A nanobody against the iron-sulfur cluster assembly protein CyaY

The target was CyaY from Rhodospirillales, a bacterial member of the frataxin family. The site lay mainly on its beta strands, together with a short helical turn and neighbouring loops, and offered a mixture of hydrophobic, polar and charged side chains.

The target sequence was: MELSAFETIADTTLGSYAEIIDEAIGDVADVDFQSGILTIELDSGGQYVINKQAPTRQVWVSSPVSGASHFTYEDGVWRATRSDDVLAEMLSKELTDKTGVTVAL

The binder, a nanobody of 116 residues, began as: EVQLVESGGGQVETGGSLRLSCQASGSTFSILDYAWFRQRPGKEREFVATIMIEIDITTYGSSVKGRFTISRDNAKSTVYLQMNSLKPEDTAVYYCYAYIEESDSWGQGTQVTVSS

Predicted starting complex, target first:
């Protein structure tokens, strides 16, 4: 994947996630998307950071529970490099579990 | 291929500090991020801290945030964990981890013991 295409797809993904997450859990989390970095600070404690890892064309996710995960864009979805996880599904599940409010990405 | 060797573990009193080191060797230019994990007695391995090398973004597990700091020395291919305000609950084996696109690597672990 070309770098510019990766950056466009990744930025679009993260911007969309920021909007959806803030709408769903903005009452119990501080959601920020600046300079291409998505940060989610849960009131209950814990911080997510989602960013681009350009050398590998991957999205890097740091979870306060599981640590770093890495995702590649394949057939319209971001898939984990070390598991069968899809980014949208994993993040939706973790945030729903942590807040008790449904997040559907 | 990357090998990781931890050092700096030991025994310390509550409120004390330790600095763990993890020296990477082999194809170290391939490393994309480092992390520290720990395994407390009778518990599963848990996330402690990570650093994304490209722009040095750091994040922490909620139980250590504000007390622990991950950093690196690029020239030495070394990652550090500065542990301050240590508590008995921080007693664990601490593992260094490196992510490489095709694989990952784990250290053998270093024991940290915090006495009351």
């Amino acid at each position: 994947m070309e770098l510019s295409a990766f950056e466009t797809i990744a930025d679009t993904t993260l911007g969309s996630y920021a909007e959806i997450i803030d709408e769903a859990i903005g009452d119990v989390a501080d959601v920020d998307f600046q300079s291409g970095i998505l940060t989610i600070e849960l009131d209950s404690g814990g911080q997510y950071v989602i960013n681009k890892q350009a050398p590998t064309r991957q999205v890097w996710v740091s979870s306060p529970v599981s640590g770093a995960s890495h995702f590649t864009y394949e057939d319209g979805v971001w898939r984990a490099t070390r598991s069968d996880d899809v980014l949208a599904e994993m993040l939706s599940k973790e945030l729903t579990d942590k807040t008790g409010v449904t997040v559907a990405l | 291929e990357v090998q990781l060797v931890e050092s700096g573990g030991g025994q310390v009193e509550t409120g004390g500090s330790l600095r763990l080191s993890c020296q990477a060797s082999g194809s170290t230019f391939s490393i994309l991020d480092y992390a520290w994990f720990r395994q407390r007695p009778g518990k599963e391995r848990e996330f402690v801290a990570t650093i994304m090398i490209e722009i040095d973004i750091t994040t922490y597990g909620s139980s250590v945030k504000g007390r622990f700091t991950i950093s690196r020395d690029n020239a030495k291919s070394t990652v550090y964990l500065q542990m301050n305000s240590l508590k008995p609950e921080d007693t664990a084996v601490y593992y260094c981890y490196a992510y490489i696109e095709e694989s990952d690597s784990w250290g053998q672990g270093t024991q940290v013991t915090v006495s009351s």

Residues were numbered sequentially along each chain rather than by an antibody convention. All structures and outcomes were computed, and none was measured at the bench. Each round made one mutation in the incumbent, the best design up to that point, and compared their predicted binding.

Round 1 made p.Asp104Asn in the binder's CDR3, and the variant scored far below the incumbent. Asp104 had only grazed the target's Arg82, yet with asparagine the complex could not be modelled with confidence. The amide has nearly the same shape but no charge, so attraction to the arginine may have mattered more than the marginal contact suggested.

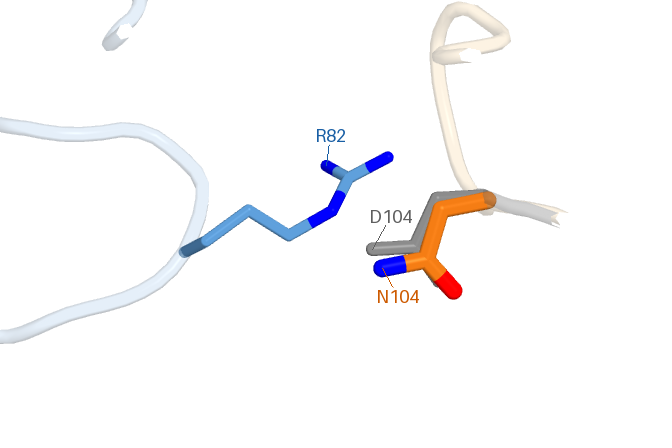
The p.Asp104Asn variant overlaid on the incumbent's pose near Arg82, with the old side chain in gray, the new one in orange and target residues in blue. The close-ups each come from a single predicted structure, whose polar contacts are dashed; some don't hold up in repeat predictions, and the text doesn't count them.

In round 2, p.Ser103Gln scored well below the incumbent. Ser103, also in CDR3, had made a backbone hydrogen bond to the target's Arg82, and the glutamine variant had no reliable placement. Glutamine has the same backbone groups, so its longer side chain may have disturbed the loop that presented them.

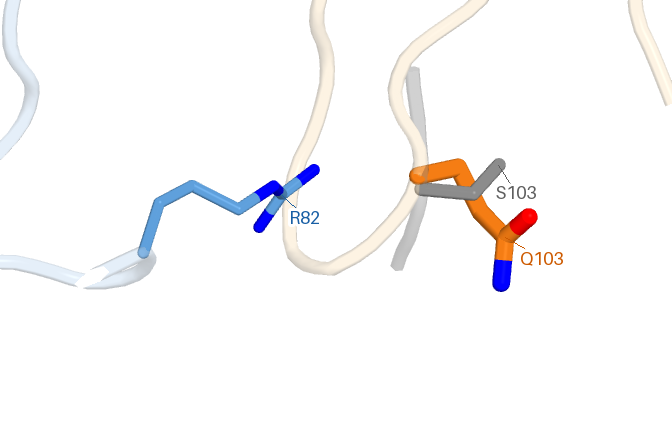
The p.Ser103Gln variant overlaid on the incumbent's pose, with the target's Arg82.

Round 3 introduced p.Thr59Gly in CDR2, which scored above the incumbent and replaced it. Thr59 had rested against the target's Val49 and Ser62 and formed a hydrogen bond with the latter, whereas glycine only brushed Ser62. Elsewhere, the binder's Thr50 gained contact with the target's Ala68, and its framework Lys65 with the target's Gln47. Removing the side chain probably let the surfaces settle together more favorably, outweighing the lost hydrogen bond.

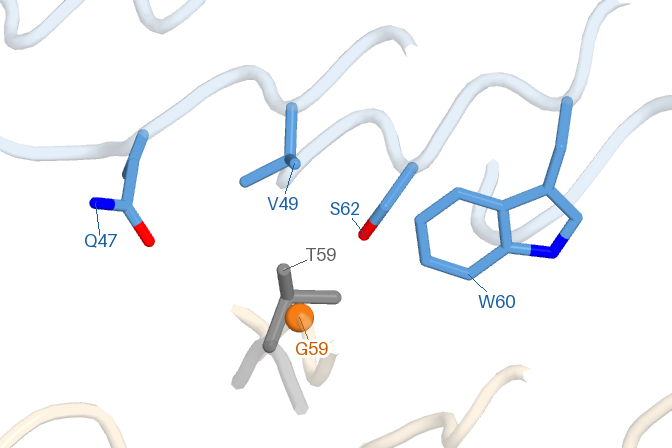
The p.Thr59Gly mutation beside the target's Gln47, Val49, Trp60 and Ser62.

Round 4 tried p.Ser103Lys, and the score fell far below the incumbent's. The CDR3 backbone hydrogen bond to the target's Arg82 gave way to a faint contact. Repulsion between lysine and arginine could have contributed, but neutral glutamine had also fared badly, making side-chain length the more economical explanation.

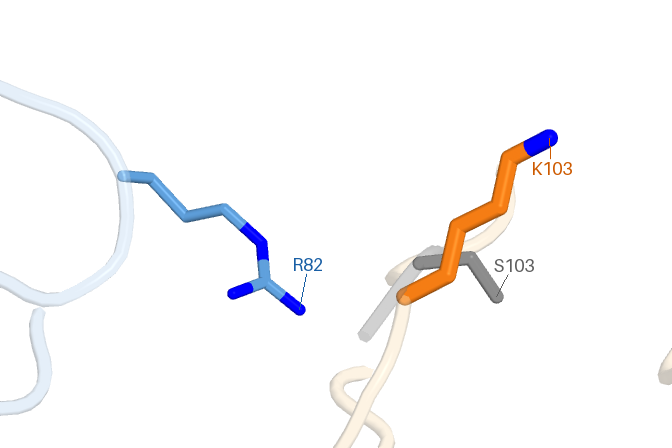
The p.Ser103Lys mutation beside the target's Arg82.

With p.Thr58Ser in round 5, the score was about level with that of the incumbent, which was retained. This CDR2 threonine had scarcely reached the target's Val49, and serine lay just as lightly against Val49 and Gln47. The binder's Leu32 gained contact with the target's Gln53, and its Glu101 a backbone hydrogen bond to Arg82, without net benefit. The threonine's methyl group appeared dispensable.

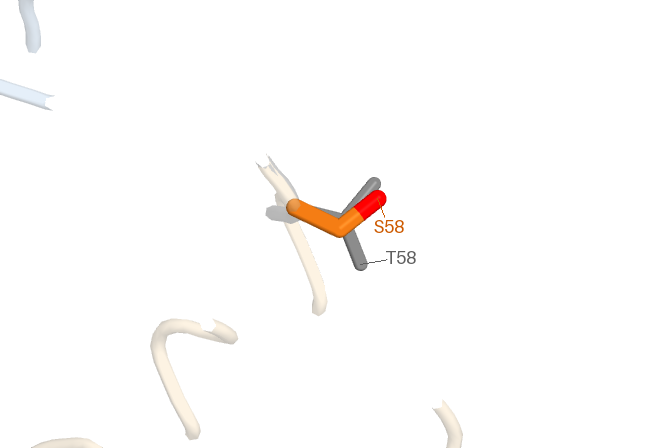
The p.Thr58Ser mutation, with no target residue near enough to be drawn.

Round 6 placed p.Asp33Leu in CDR1 and scored far below the incumbent. Asp33 had formed hydrogen bonds with the target's Gln53 and His70, and no dependable complex was predicted without it. Leucine is branched like aspartate but its side chain cannot accept hydrogen bonds, which would presumably have left both polar partners unsatisfied.

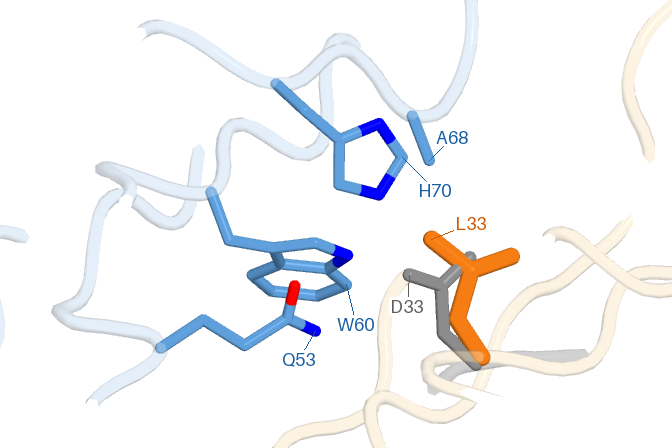
The p.Asp33Leu variant overlaid on the incumbent's pose, with the target's Gln53, Trp60, Ala68 and His70.

The mutation in round 7, p.Gly59Asp, scored a long way below the incumbent. Glycine had made only slight contact with the target's Ser62, and the aspartate variant could not be placed with confidence. Since glycine had also outscored threonine, this part of CDR2 seemed to have little room for a side chain, and burying a charge would have added to the cost.

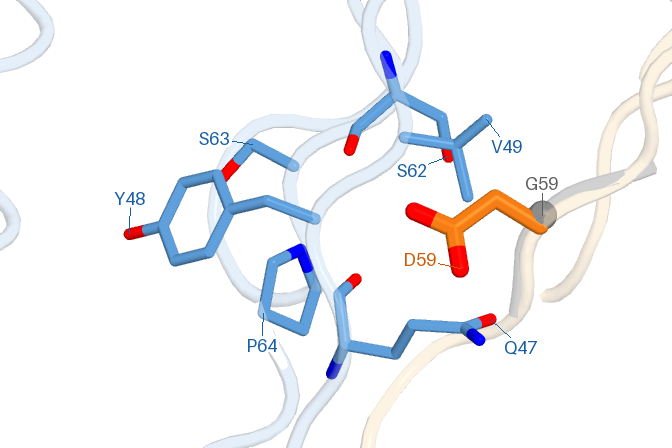
The p.Gly59Asp variant overlaid on the incumbent's pose, with target residues including Gln47, Val49, Ser62 and Pro64.

Round 8 tested p.Ile57Tyr in CDR2, which also scored far below the incumbent. Ile57 had nestled against the target's Ile37, Asn51 and Trp60. Tyrosine kept Ile37 and reached Thr39 and Val49, but lost Asn51 and Trp60. The long, rigid side chain apparently did not fit the space beside the tryptophan, and its new contacts did not compensate.

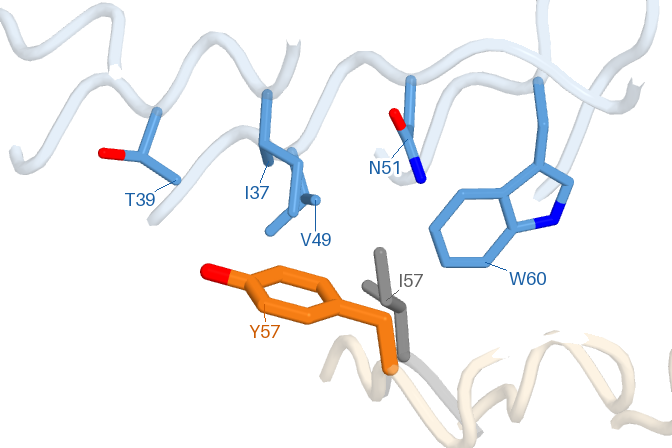
The p.Ile57Tyr mutation among the target's Ile37, Thr39, Val49, Asn51 and Trp60.

In round 9, p.Tyr99Ser took the score far below the incumbent's. The CDR3 tyrosine had lain against the target's His70 and Arg82 while forming a hydrogen bond with Thr81. Serine made hydrogen bonds to His70 and Arg82 instead. An aromatic ring offers a broad surface to flat imidazole and guanidinium groups, and a small hydroxyl was evidently a poor substitute for that surface and reach.

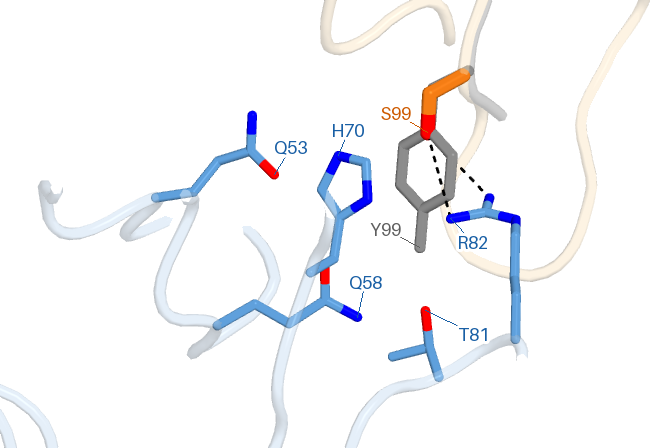
The p.Tyr99Ser mutation with the target's Gln53, Gln58, His70, Thr81 and Arg82.

Round 10 brought p.Glu101Trp, and it scored well below the incumbent. Glu101 in CDR3 had leaned on the target's Thr56, whereas the tryptophan variant's position on the target was uncertain. The bulky indole may have crowded the helical turn, although the mutation also removed a negative charge from the loop facing Arg82, and the two effects could not be separated.

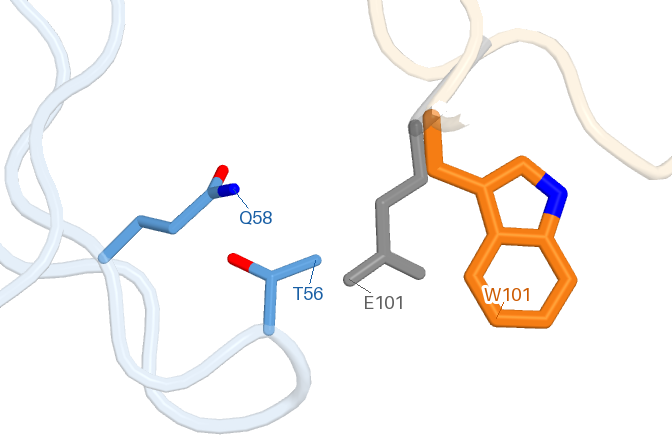
The p.Glu101Trp mutation near the target's Thr56 and Gln58.

For round 11 the mutation was p.Asp33Met, which scored far below the incumbent. The CDR1 aspartate's hydrogen bonds to the target's Gln53 and His70 were again at stake, and again no convincing complex emerged. Flexible methionine had served no better than branched leucine, suggesting that the position needed polar chemistry more than a different hydrophobic shape.

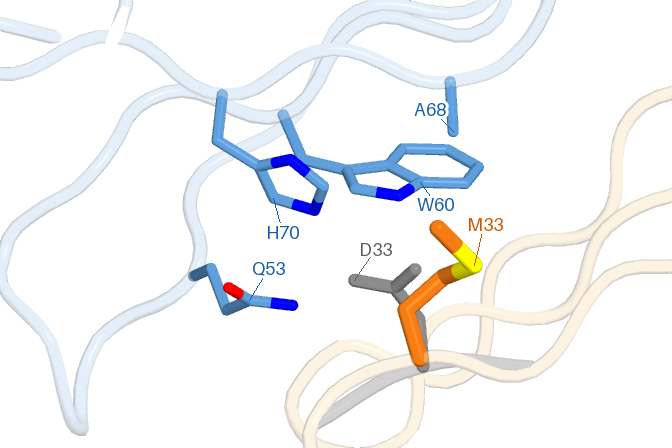
The p.Asp33Met variant overlaid on the incumbent's pose, with the target's Gln53, Trp60, Ala68 and His70.

Round 12 made p.Leu32Phe in CDR1, with a score far below the incumbent's. Leu32 had rested on the target's Thr56, and the phenylalanine variant lacked a trustworthy binding orientation. Both residues are hydrophobic, so the ring's size and shape were the likelier obstacles. Like round 10, this hinted at limited space around Thr56.

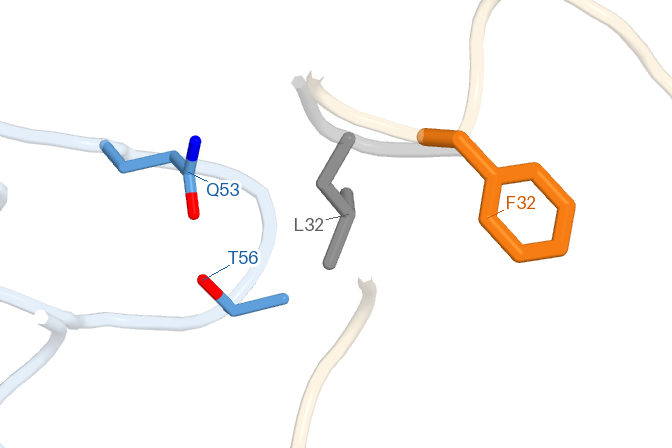
The p.Leu32Phe variant overlaid on the incumbent's pose, with the target's Gln53 and Thr56.

In round 13, p.Glu54Arg scored a long way below the incumbent. The CDR2 glutamate had sat against the target's Pro55, and arginine left the docking unresolved. The mutation lengthened the side chain and reversed its charge near a stretch of target containing Lys52 and Arg57, so either crowding or repulsion might have been responsible.

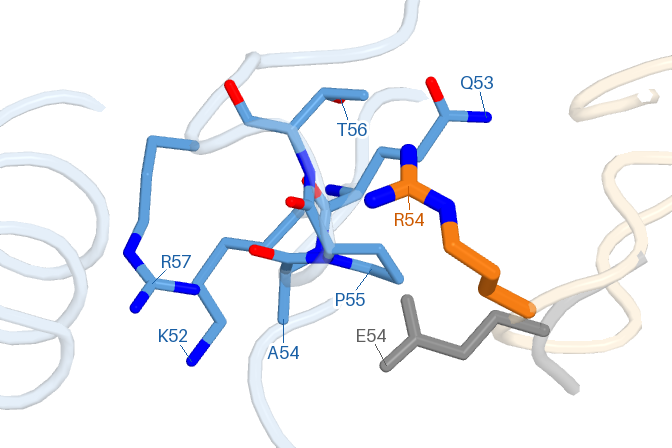
The p.Glu54Arg variant overlaid on the incumbent's pose, with target residues Lys52 through Arg57.

Round 14 introduced p.Ile57Ser, and the variant scored far below the incumbent. Where isoleucine had covered the target's Ile37, Asn51 and Trp60, serine only skimmed Val49. The hydrogen bond from the binder's Asp33 to the target's Gln53 disappeared too. A small polar residue probably left this largely hydrophobic patch unfilled, loosening the interface beyond CDR2.

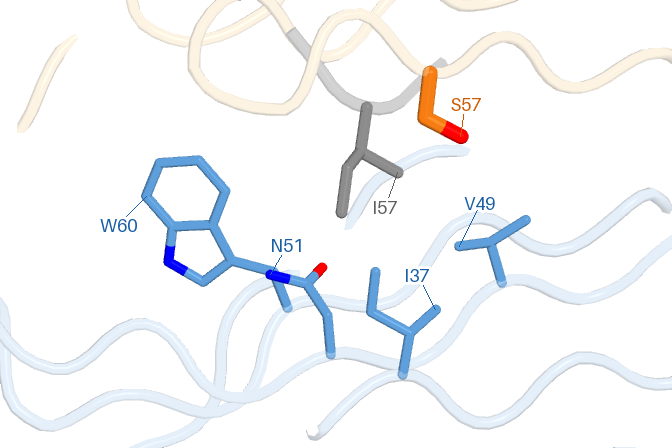
The p.Ile57Ser mutation with the target's Ile37, Val49, Asn51 and Trp60.

The score for p.Ile100Tyr in round 15 was well below the incumbent's. Ile100 in CDR3 had engaged the target's Arg82 through a backbone hydrogen bond, and the tyrosine variant could not be docked reliably. The contacts did not explain why the side chain mattered, though it may have helped to shape the loop.

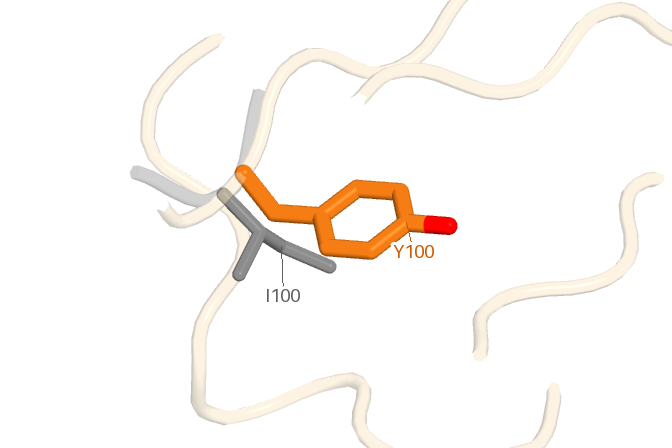
The p.Ile100Tyr mutation, with no target residue within drawing range.

Round 16 repeated p.Asp104Asn, now alongside Gly59, and it scored below the incumbent, though by less than in round 1. In this background the binder's Asp104 had formed a salt bridge with the target's Arg82, which asparagine reduced to a glancing contact. With side-chain size almost unchanged, the result pointed to the value of the negative charge.

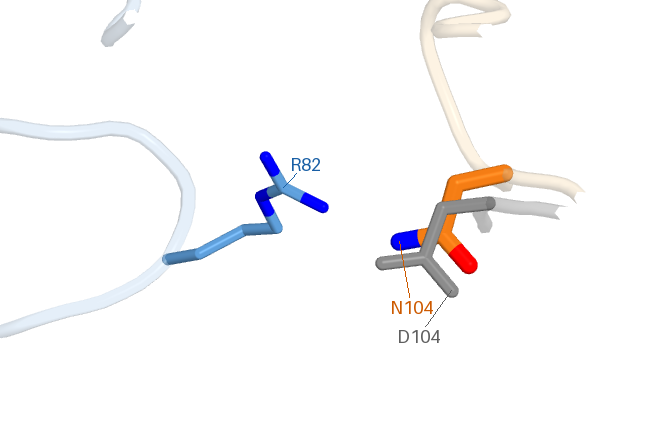
The p.Asp104Asn mutation beside the target's Arg82.

Round 17 tried p.Ile57Leu, which scored above the incumbent and took its place. Leucine preserved the contacts with the target's Ile37, Asn51 and Trp60 and added Val49. It has the same size as isoleucine but branches one carbon farther from the backbone, which plausibly let it fill the patch more completely. Together with tyrosine and serine, it suggested a preference for a medium-sized aliphatic residue here.

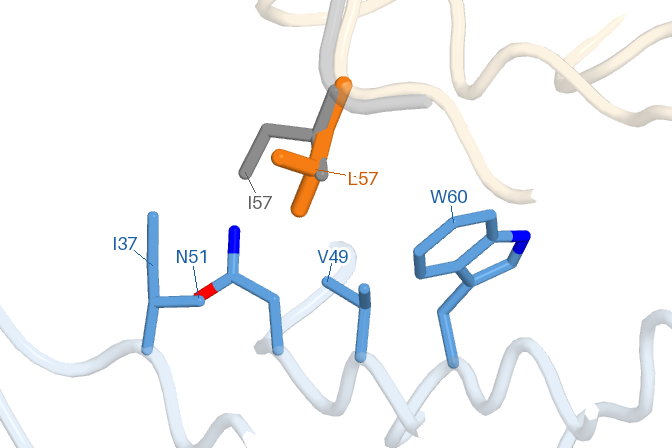
The p.Ile57Leu mutation among the target's Ile37, Val49, Asn51 and Trp60.

In round 18, p.Thr50Leu scored far below the incumbent. Thr50 in CDR2 had fitted against the target's Trp60 and Ala68, and with leucine no credible arrangement of the two proteins was found. Although those neighbours are hydrophobic, the space between them may have been too tight for a longer side chain. Loss of the hydroxyl could also have contributed.

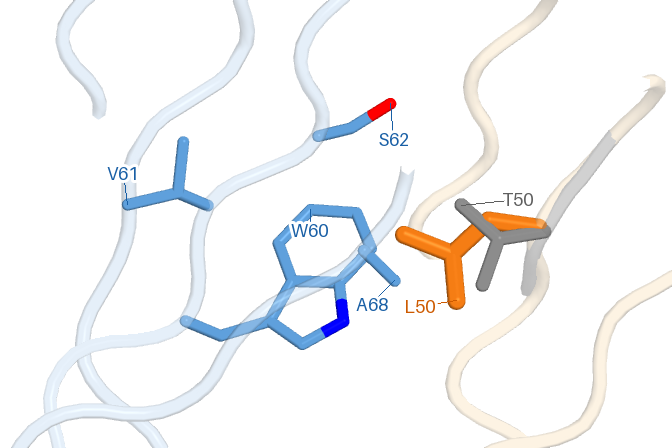
The p.Thr50Leu variant overlaid on the incumbent's pose, with the target's Trp60, Val61, Ser62 and Ala68.

The best design overall was the incumbent from round 17, carrying p.Thr59Gly and p.Ile57Leu. It scored far above the starting nanobody in predicted binding, although its modelled interface was only moderately confident.

Its sequence was: EVQLVESGGGQVETGGSLRLSCQASGSTFSILDYAWFRQRPGKEREFVATIMIEIDLTGYGSSVKGRFTISRDNAKSTVYLQMNSLKPEDTAVYYCYAYIEESDSWGQGTQVTVSS

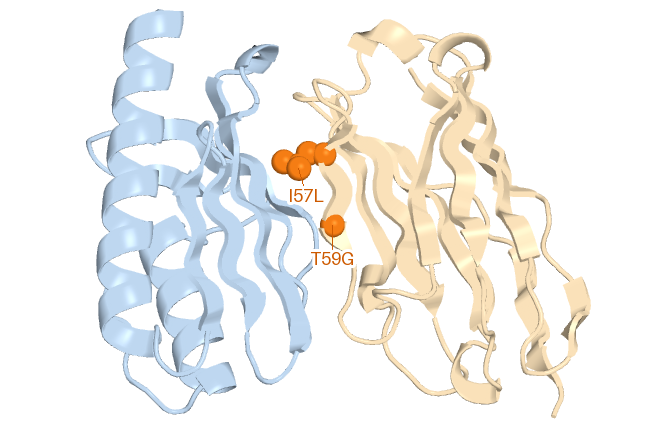
The whole final complex, with the target in pale blue, the binder in pale orange and the side chains that differ from the start as orange spheres.

On the target's strands, the predictions favored a close fit from CDR2. That meant leucine at binder position 57 against the target's Ile37, Val49, Asn51 and Trp60, a compact threonine at 50 against Trp60 and Ala68, and glycine at 59, where a side chain seemed to get in the way. The binder's Met52 also lay on Trp60 but was never varied, while position 58 accepted serine as readily as threonine.

On the more polar part of the site, they favored aspartate at binder position 33 for hydrogen bonds to the target's Gln53 and His70, tyrosine at 99 against His70 and Arg82, and aspartate at 104 to pair with Arg82. That arginine also made hydrogen bonds with the backbone of the binder's Ile100, Glu101 and Ser103, all best left unchanged among the options tried. At the helical turn, the target's Pro55 was best met by the binder's Glu54, and Thr56 by its Leu32 and Glu101.

The changes to avoid, according to the predictions, were added bulk at binder positions 32, 50, 59, 100, 101 and 103, a hydrophobic residue at 33, arginine at 54, a small polar or large aromatic residue at 57, and loss of the ring at 99 or the charge at 104.